# Variants of a minibinder against homogentisate 1,2-dioxygenase

The target is homogentisate 1,2-dioxygenase from Sphingomonas.

Target sequence: MRILAAAALLLASTAAHAQDPAHDFSCANVRPSLPAEFAAWAAQAPVVAGTEAGGGATIQPGAAIRVSLHPASHLKLNPAPRMVGPHGGTLTIAVTAPGTYRLALGGPYSVDLIRNGRVTRSSAPSPGPRCSSIRKTMDFVLSPGHYTVQLSGSEAENVVLLAVKVS

Starting binder sequence: MDEEIERLKRRFRSRDELKQYFLEKDKEAREDEGDEKRAEYYYDLAHEVADAPDEELPWPGAR

This is the structural model for those sequences.
């Protein structure tokens, strides 16, 4: 039996979860793997965000979390959030060692790290690993202490976050 | 989209190059000029470039 590649027969698959005919860039043909620093990504613990600095859970680097957010109208964010959108929240991250920390974000939301009312500079986002659920990453050089994690601009009511020390 | 991004994007080969340009301008404003307000402007532009959807910030030859 001759198997003819029916690539032209797939052109009409607009409403279904049809596979992309340009399969060289398709995640269906990519064996996903995460860099070792993101090994914790798959094991996401639930946490609840607060509505202002000092509220919400205190988290540690090294464990991925699924953060329950609040409607933007309930938030008291300061400085003003980077991304305007329907959901956001606050957490506290406890940093015990100085170094470079890499944040992995599981969606198109924004994060700021704030200490003493000041935004900590980041590398700004880079794309996450190809074909992973990590949407973007960014690096922060941190000193020991507590930082407010200010989350903003999420269409989703829950988002995934991981922070890891990379150096 | 900030007009500075639209004006400058043709001078750079990629989204990442424009992002890095703004991060360098942020650093210069903070460290060399002590101008926190201008530094924050450039830092915000770097994020806007980084987070823009591809359809809102296309590069030549990208489809």
């Amino acid at each position: 039996m001759r198997i003819l590649a029916a690539a032209a027969l797939l052109l009409a698959s607009t409403a279904a979860h049809a596979q992309d005919p340009a399969h060289d860039f398709s995640c269906a043909n990519v064996r996903p793997s995460l860099p070792a620093e993101f090994a914790a990504w798959a094991a996401q613990a639930p946490v609840v965000a607060g509505t202002e600095a000092g509220g919400g859970a205190t988290i540690q680097p090294g464990a991925a979390i699924r953060v329950s957010l609040h409607p933007a109208s309930h938030l008291k964010l300061n400085p003003a959030p980077r991304m305007v959108g329907p959901h956001g929240g606050t957490l506290t991250i406890a940093v015990t060692a100085p170094g470079t920390y890499r944040l992995a974000l599981g969606g198109p939301y924004s994060v700021d790290l704030i200490r003493n009312g000041r935004v900590t500079r980041s590398s700004a986002p880079s794309p996450g690993p190809r074909c992973s659920s990590i949407r973007k990453t960014m690096d922060f050089v941190l000193s020991p202490g507590h930082y407010t994690v200010q989350l903003s601009g999420s269409e989703a009511e829950n988002v995934v976050l991981l922070a890891v020390k990379v150096s | 989209m900030d007009e500075e991004i639209e004006r400058l994007k043709r001078r750079f080969r990629s989204r990442d190059e424009l992002k890095q340009y703004f991060l360098e301008k942020d650093k210069e404003a903070r460290e060399d000029e002590g101008d926190e307000k201008r530094a924050e402007y450039y830092y915000d532009l770097a994020h806007e470039v980084a987070d823009a959807p591809d359809e809102e910030l296309p590069w030549p030859g990208a489809r």

All structures and binding effects described here are inferred by computation rather than measured.

(1) D26W, made in the starting binder as the first template, is predicted to be very harmful. In the template, Asp26 on the binder's second helix lies against target Arg121 and forms a salt bridge with it. With tryptophan there, the binder has no reliable placement on the target. Loss of the negative charge is a plausible cause, although the bulk of the indole ring may also matter.

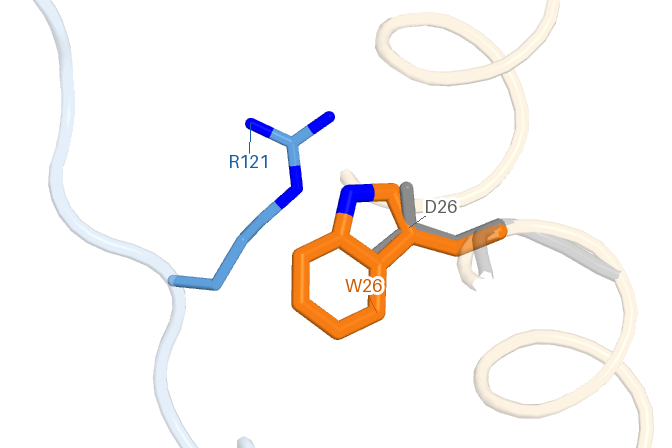
D26W overlaid on the template pose near target Arg121, with the old side chain in gray, the new one in orange and the target in blue. The close-ups each come from a single predicted structure, whose polar contacts are dashed; the text goes by what most predictions agree on, which may be fewer bonds.

(2) The D51Q design is far inferior to the template by the score. Asp51, on the binder's third helix, touches target Met83 and pairs with the positive charge of target Lys136. Glutamine is polar but longer and uncharged, so it cannot form that salt bridge. This may be why the modelled complex becomes uncertain.

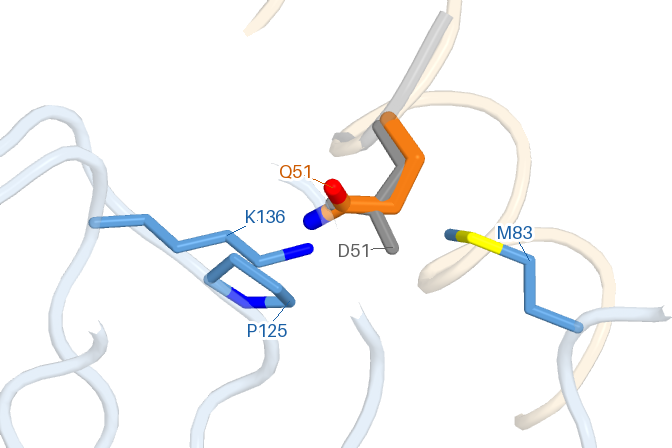
D51Q superimposed on the template pose, with target Met83, Pro125 and Lys136.

(3) D26K is expected to reduce affinity sharply. The mutation replaces the acidic partner of target Arg121 with a side chain that should repel it, and no dependable binding arrangement emerges. Tryptophan and lysine differ greatly in chemistry, so their shared result suggests that the missing carboxylate is central to both losses.

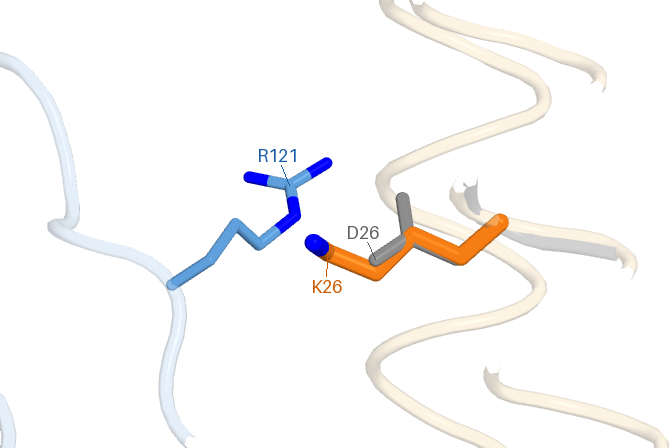
D26K and target Arg121, shown in the template pose.

(4) Y43L is predicted to be strongly harmful. Binder Tyr43, on the third helix, rests against target Arg82, Arg121 and Ser122, and hydrogen bonds to both the backbone and the side chain of Ser122. The leucine design cannot be positioned with confidence. Leucine lacks both the flat ring, which suits packing beside arginines, and the hydroxyl group, so this comparison does not separate their contributions.

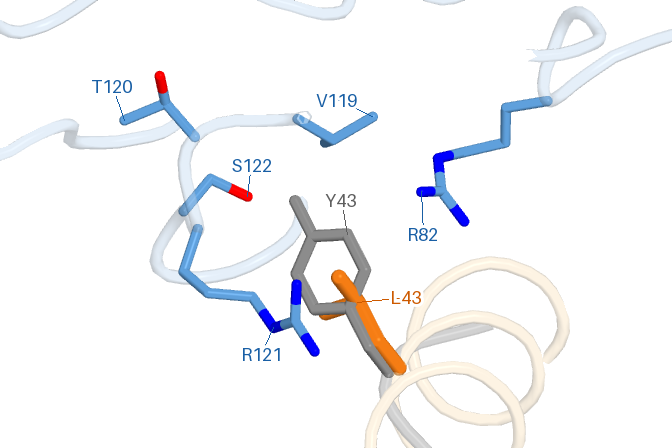
Y43L laid onto the template pose, with target Arg82 and the stretch from Val119 to Ser122.

(5) By the score, A50V is inferior to the template. Ala50 on the binder's third helix sits against target Pro125. In the valine design the binder adopts a different pose, in which residue 50 has no stable contact with the target. A branched side chain may fit poorly where a single methyl group meets the proline ring, and valine is also less suited to a helix.

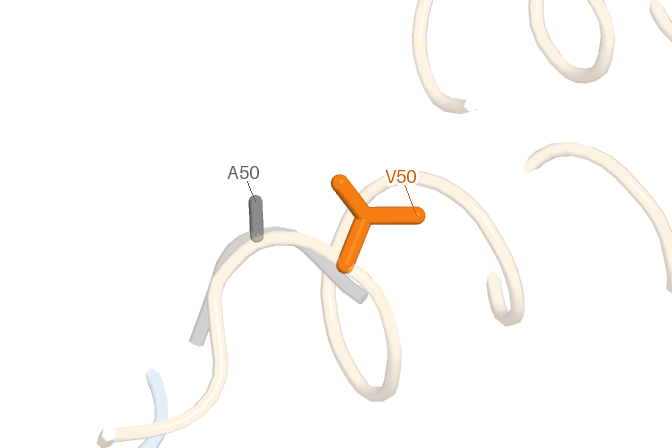
A50V with the template binder laid onto the new pose, where no target residue is near enough to draw.

(6) A large reduction in affinity is expected from H47K. Binder His47, also on the third helix, contacts target Arg82, Ala124 and Pro125, thereby spanning two loop segments. With lysine, the binding geometry is no longer well defined. The compact imidazole probably fits this surface better than a flexible chain that brings a positive charge close to Arg82.

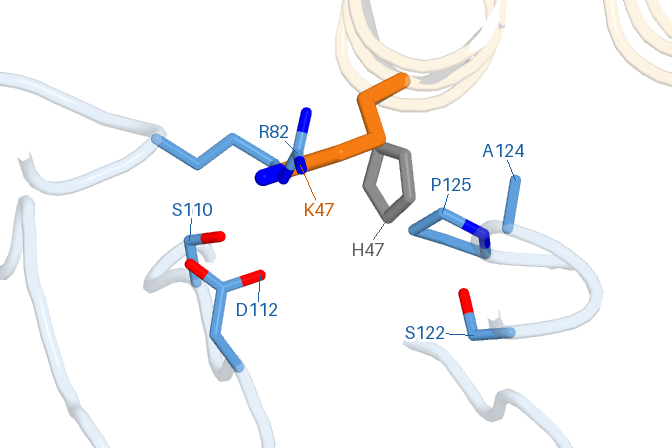
H47K in the template pose, among target residues including Arg82, Ser122, Ala124 and Pro125.

(7) E40D is predicted to be helpful. Glu40 on the binder's third helix only grazes target Arg121, whereas Asp40 forms a salt bridge with it. The charge is unchanged and the side chain is one methylene shorter, so the gain probably comes from better placement of the carboxylate. Arg121 now has an acidic partner on each of two binder helices. This design becomes the template.

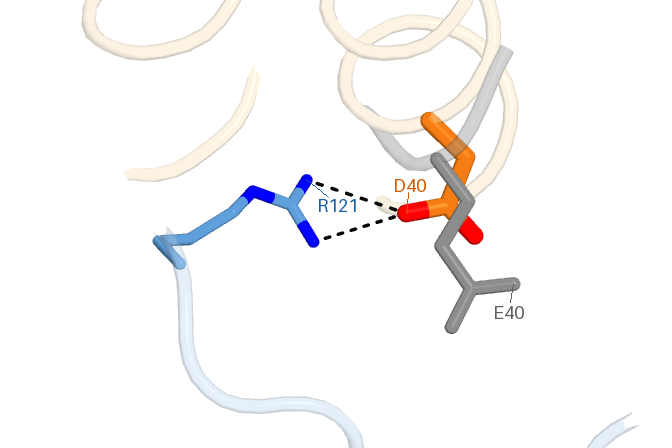
Close view of E40D with target Arg121.

(8) R13K+A62G is superior to the new template by the score. Both positions lie in binder loops, and neither has a persistent target contact before or after mutation. The contacts therefore do not explain the gain, and it cannot be assigned to either mutation alone. Both are carried forward with E40D.

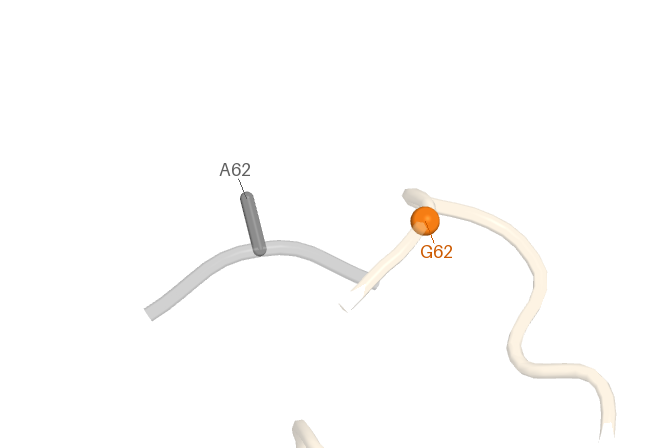
A62G with the template binder laid onto the new pose and no target residue within drawing range.

(9) W59F is expected to enhance affinity. A smaller aromatic ring replaces the indole in a loop near the binder's C terminus, and neither residue engages the target consistently. The pose shifts, which may point to an indirect effect on how the binder sits, but no contact at this position accounts for the result. The template now carries R13K+E40D+W59F+A62G.

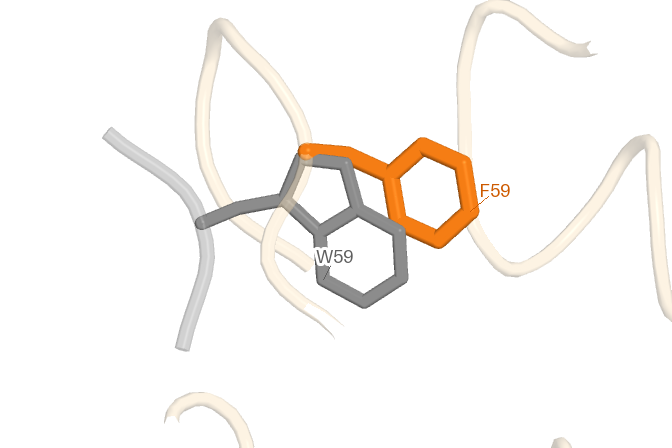
Close view of W59F, with no target residue near enough to appear.

(10) K19W+D44K is predicted to be very harmful. In the template, Lys19 on the second helix lies against target Ala124 and hydrogen bonds to Ser126 and to the backbone of Ala124 and Pro125. Trp19 keeps only the Pro125 hydrogen bond, while leaning on target Pro125, Ser126, Pro127 and Lys136. On the binder's third helix, Asp44 forms a salt bridge with target Arg82, whereas Lys44 finds no lasting partner. The pose shifts, and binder Leu23, Arg30 and His47 lose their contacts with target Ser123, Arg121 and Ala124, respectively. Binder Asp51 gains contact with target Met83, and binder Ala52 gains a backbone hydrogen bond to target Arg135, but binder Arg15 also approaches that like charge. The new contacts apparently do not make up for those lost, though the share of each mutation is unresolved.

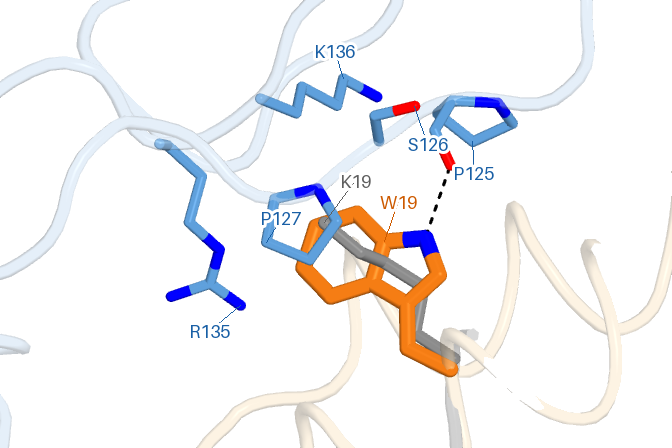
K19W with the template binder laid onto the new pose, showing target Pro125, Ser126, Pro127, Arg135 and Lys136.

(11) D44S alone is far inferior to the template by the score. Serine is short and neutral, so it cannot replace the salt bridge from binder Asp44 to target Arg82, and the design has no convincing docked arrangement. Removing the acid is thus costly even without reversing its charge, which suggests that this ion pair helps anchor the binder.

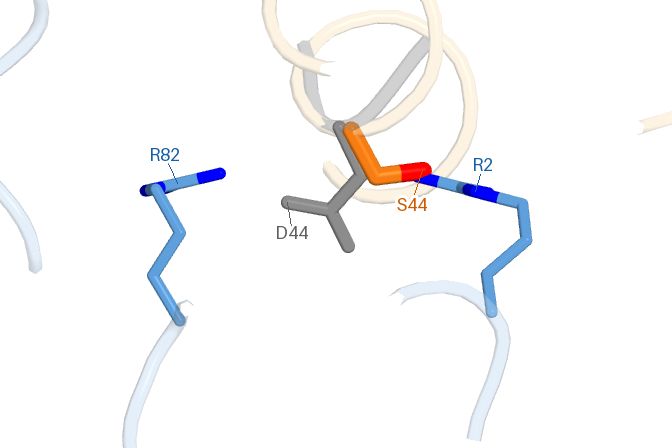
D44S overlaid on the template pose, with target Arg2 and Arg82.

(12) D51A is expected to reduce affinity. The salt bridge from binder Asp51 to target Lys136 disappears, and alanine makes no sustained contact in its place. As the pose shifts, binder Leu23 parts from target Ala124, binder Tyr43 from target Arg82, and binder His47 from target Pro125. Together with D51Q, this suggests that the charge at position 51 helps keep the wider interface aligned.

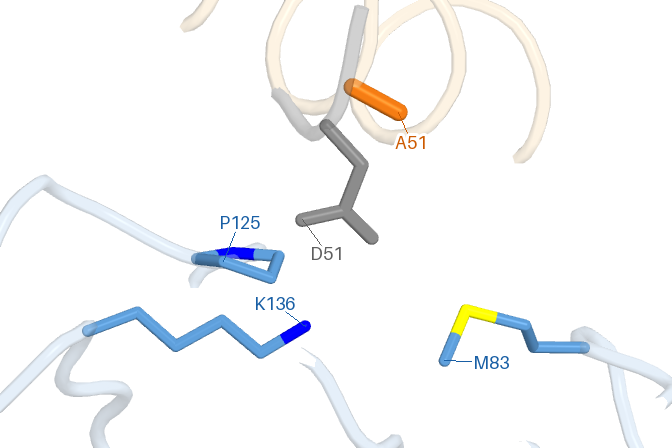
Close view of D51A with target Met83, Pro125 and Lys136.

(13) E55D is predicted to be harmless, leaving the design about level with the template. This binder loop position has no regular contact with the target as either glutamate or aspartate. The same shortening that helps at position 40 probably has no ion pair with the target to improve here. The template keeps Glu55.

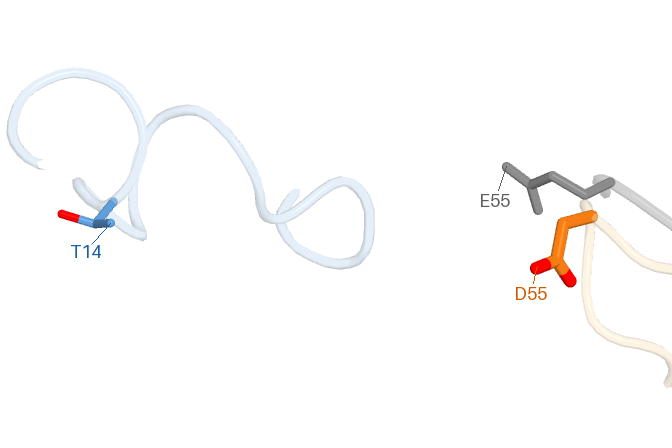
Close view of E55D with target Thr14.

(14) For D44Q+E55L, the expected reduction in affinity is large. Glutamine removes the charge with which binder Asp44 pairs with target Arg82, while leucine puts a hydrophobic group at a loop position with no firm target contact. The resulting pose is unreliable. Given D44S, loss of the salt bridge could be sufficient, but a contribution from E55L cannot be excluded.

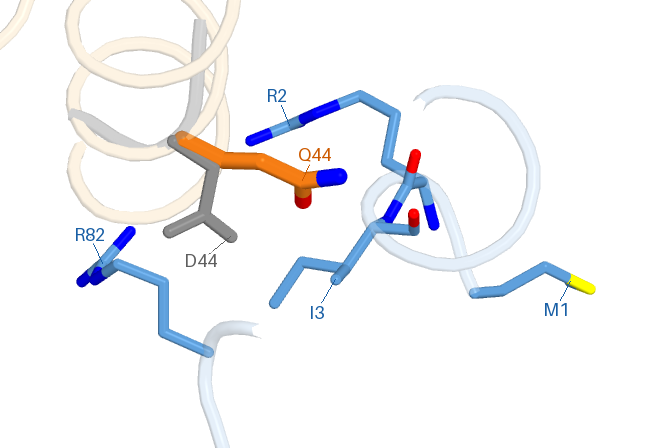
D44Q superimposed on the template pose, with target Met1, Arg2, Ile3 and Arg82.

(15) By the score, D26N+A52M is far inferior to the template. Asparagine nearly preserves the shape of binder Asp26 but cannot form its salt bridge with target Arg121. Ala52 is a binder loop residue with no stable target contact in the template. The double mutant cannot be placed with any certainty, which agrees with a need for negative charge at position 26, although the methionine may add an effect of its own.

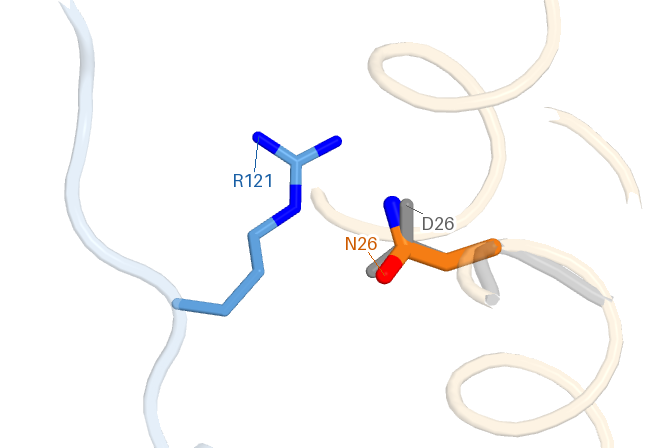
D26N laid onto the template pose beside target Arg121.

(16) K19T+P53N is predicted to be severely harmful. Threonine is probably too short to reproduce the hydrogen bonds from binder Lys19 to target Ala124, Pro125 and Ser126. Binder Pro53 makes no consistent target contact, but replacing it could loosen its loop. The design yields no trustworthy pose, and either mutation or both may be responsible.

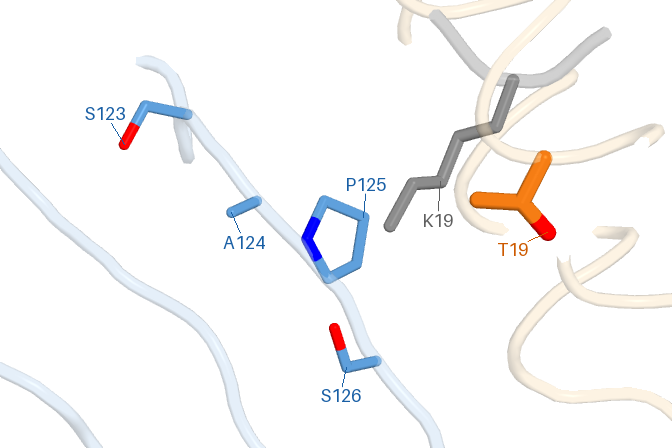
Close view of K19T with target Ser123, Ala124, Pro125 and Ser126.

(17) R30E+A50E is expected to reduce affinity greatly. Arg30 on the binder's second helix lies against target Arg121 despite their like charges, so a glutamate there might seem favorable. The second mutation, however, puts a larger, charged side chain where binder Ala50 meets target Pro125. No well-defined complex results. Crowding at position 50 would be consistent with A50V, but the packing of Arg30 may also be useful, and the two effects cannot be separated.

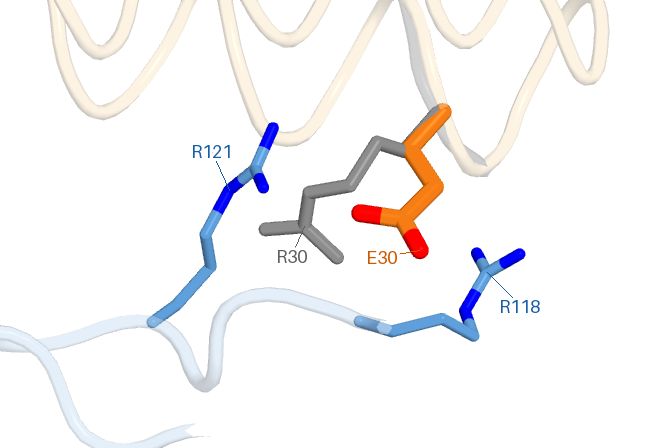
R30E in the template pose, with target Arg118 and Arg121.

The best design overall is design 9, which carries R13K+E40D+W59F+A62G. It is far superior to the starting binder by the score, and its interface is predicted with confidence.

Final binder sequence: MDEEIERLKRRFKSRDELKQYFLEKDKEAREDEGDEKRADYYYDLAHEVADAPDEELPFPGGR

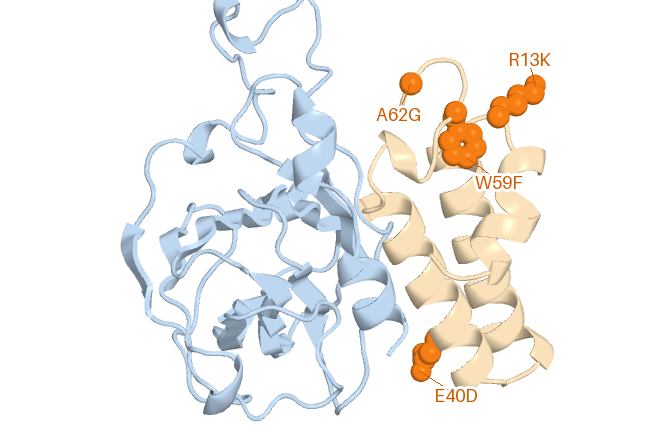
The whole final complex, with the target in pale blue, the binder in pale orange and the side chains that differ from the start as orange spheres.

The predictions favor a binder whose second and third helices present acidic side chains to three basic residues of the target. Binder Asp26 and Asp40 pair with target Arg121, binder Asp44 with target Arg82, and binder Asp51 with Lys136 on a target strand. Every design that removes the acid at position 26, 44 or 51 is predicted to bind less well, and at position 40 aspartate is preferred to glutamate.

Along the target loop from Ser122 to Ser126, the favored binder combines hydrogen bonds with close packing. Its Tyr43 supplies a ring and hydrogen bonds to target Ser122, and its His47 lies between target Arg82 and the loop. Binder Ala50 offers a small side chain to target Pro125. Binder Lys19 provides a long hydrogen bond donor, although it is replaced only in double mutants, and binder Leu23 covers target Ser123 and Ala124, with no alternative tested.

The predictions also favor W59F and the pair R13K+A62G in the binder's loops, for reasons the contacts do not reveal. They argue against neutralizing or reversing the aspartates at positions 26, 44 and 51, replacing Tyr43 with leucine or His47 with lysine, and enlarging Ala50.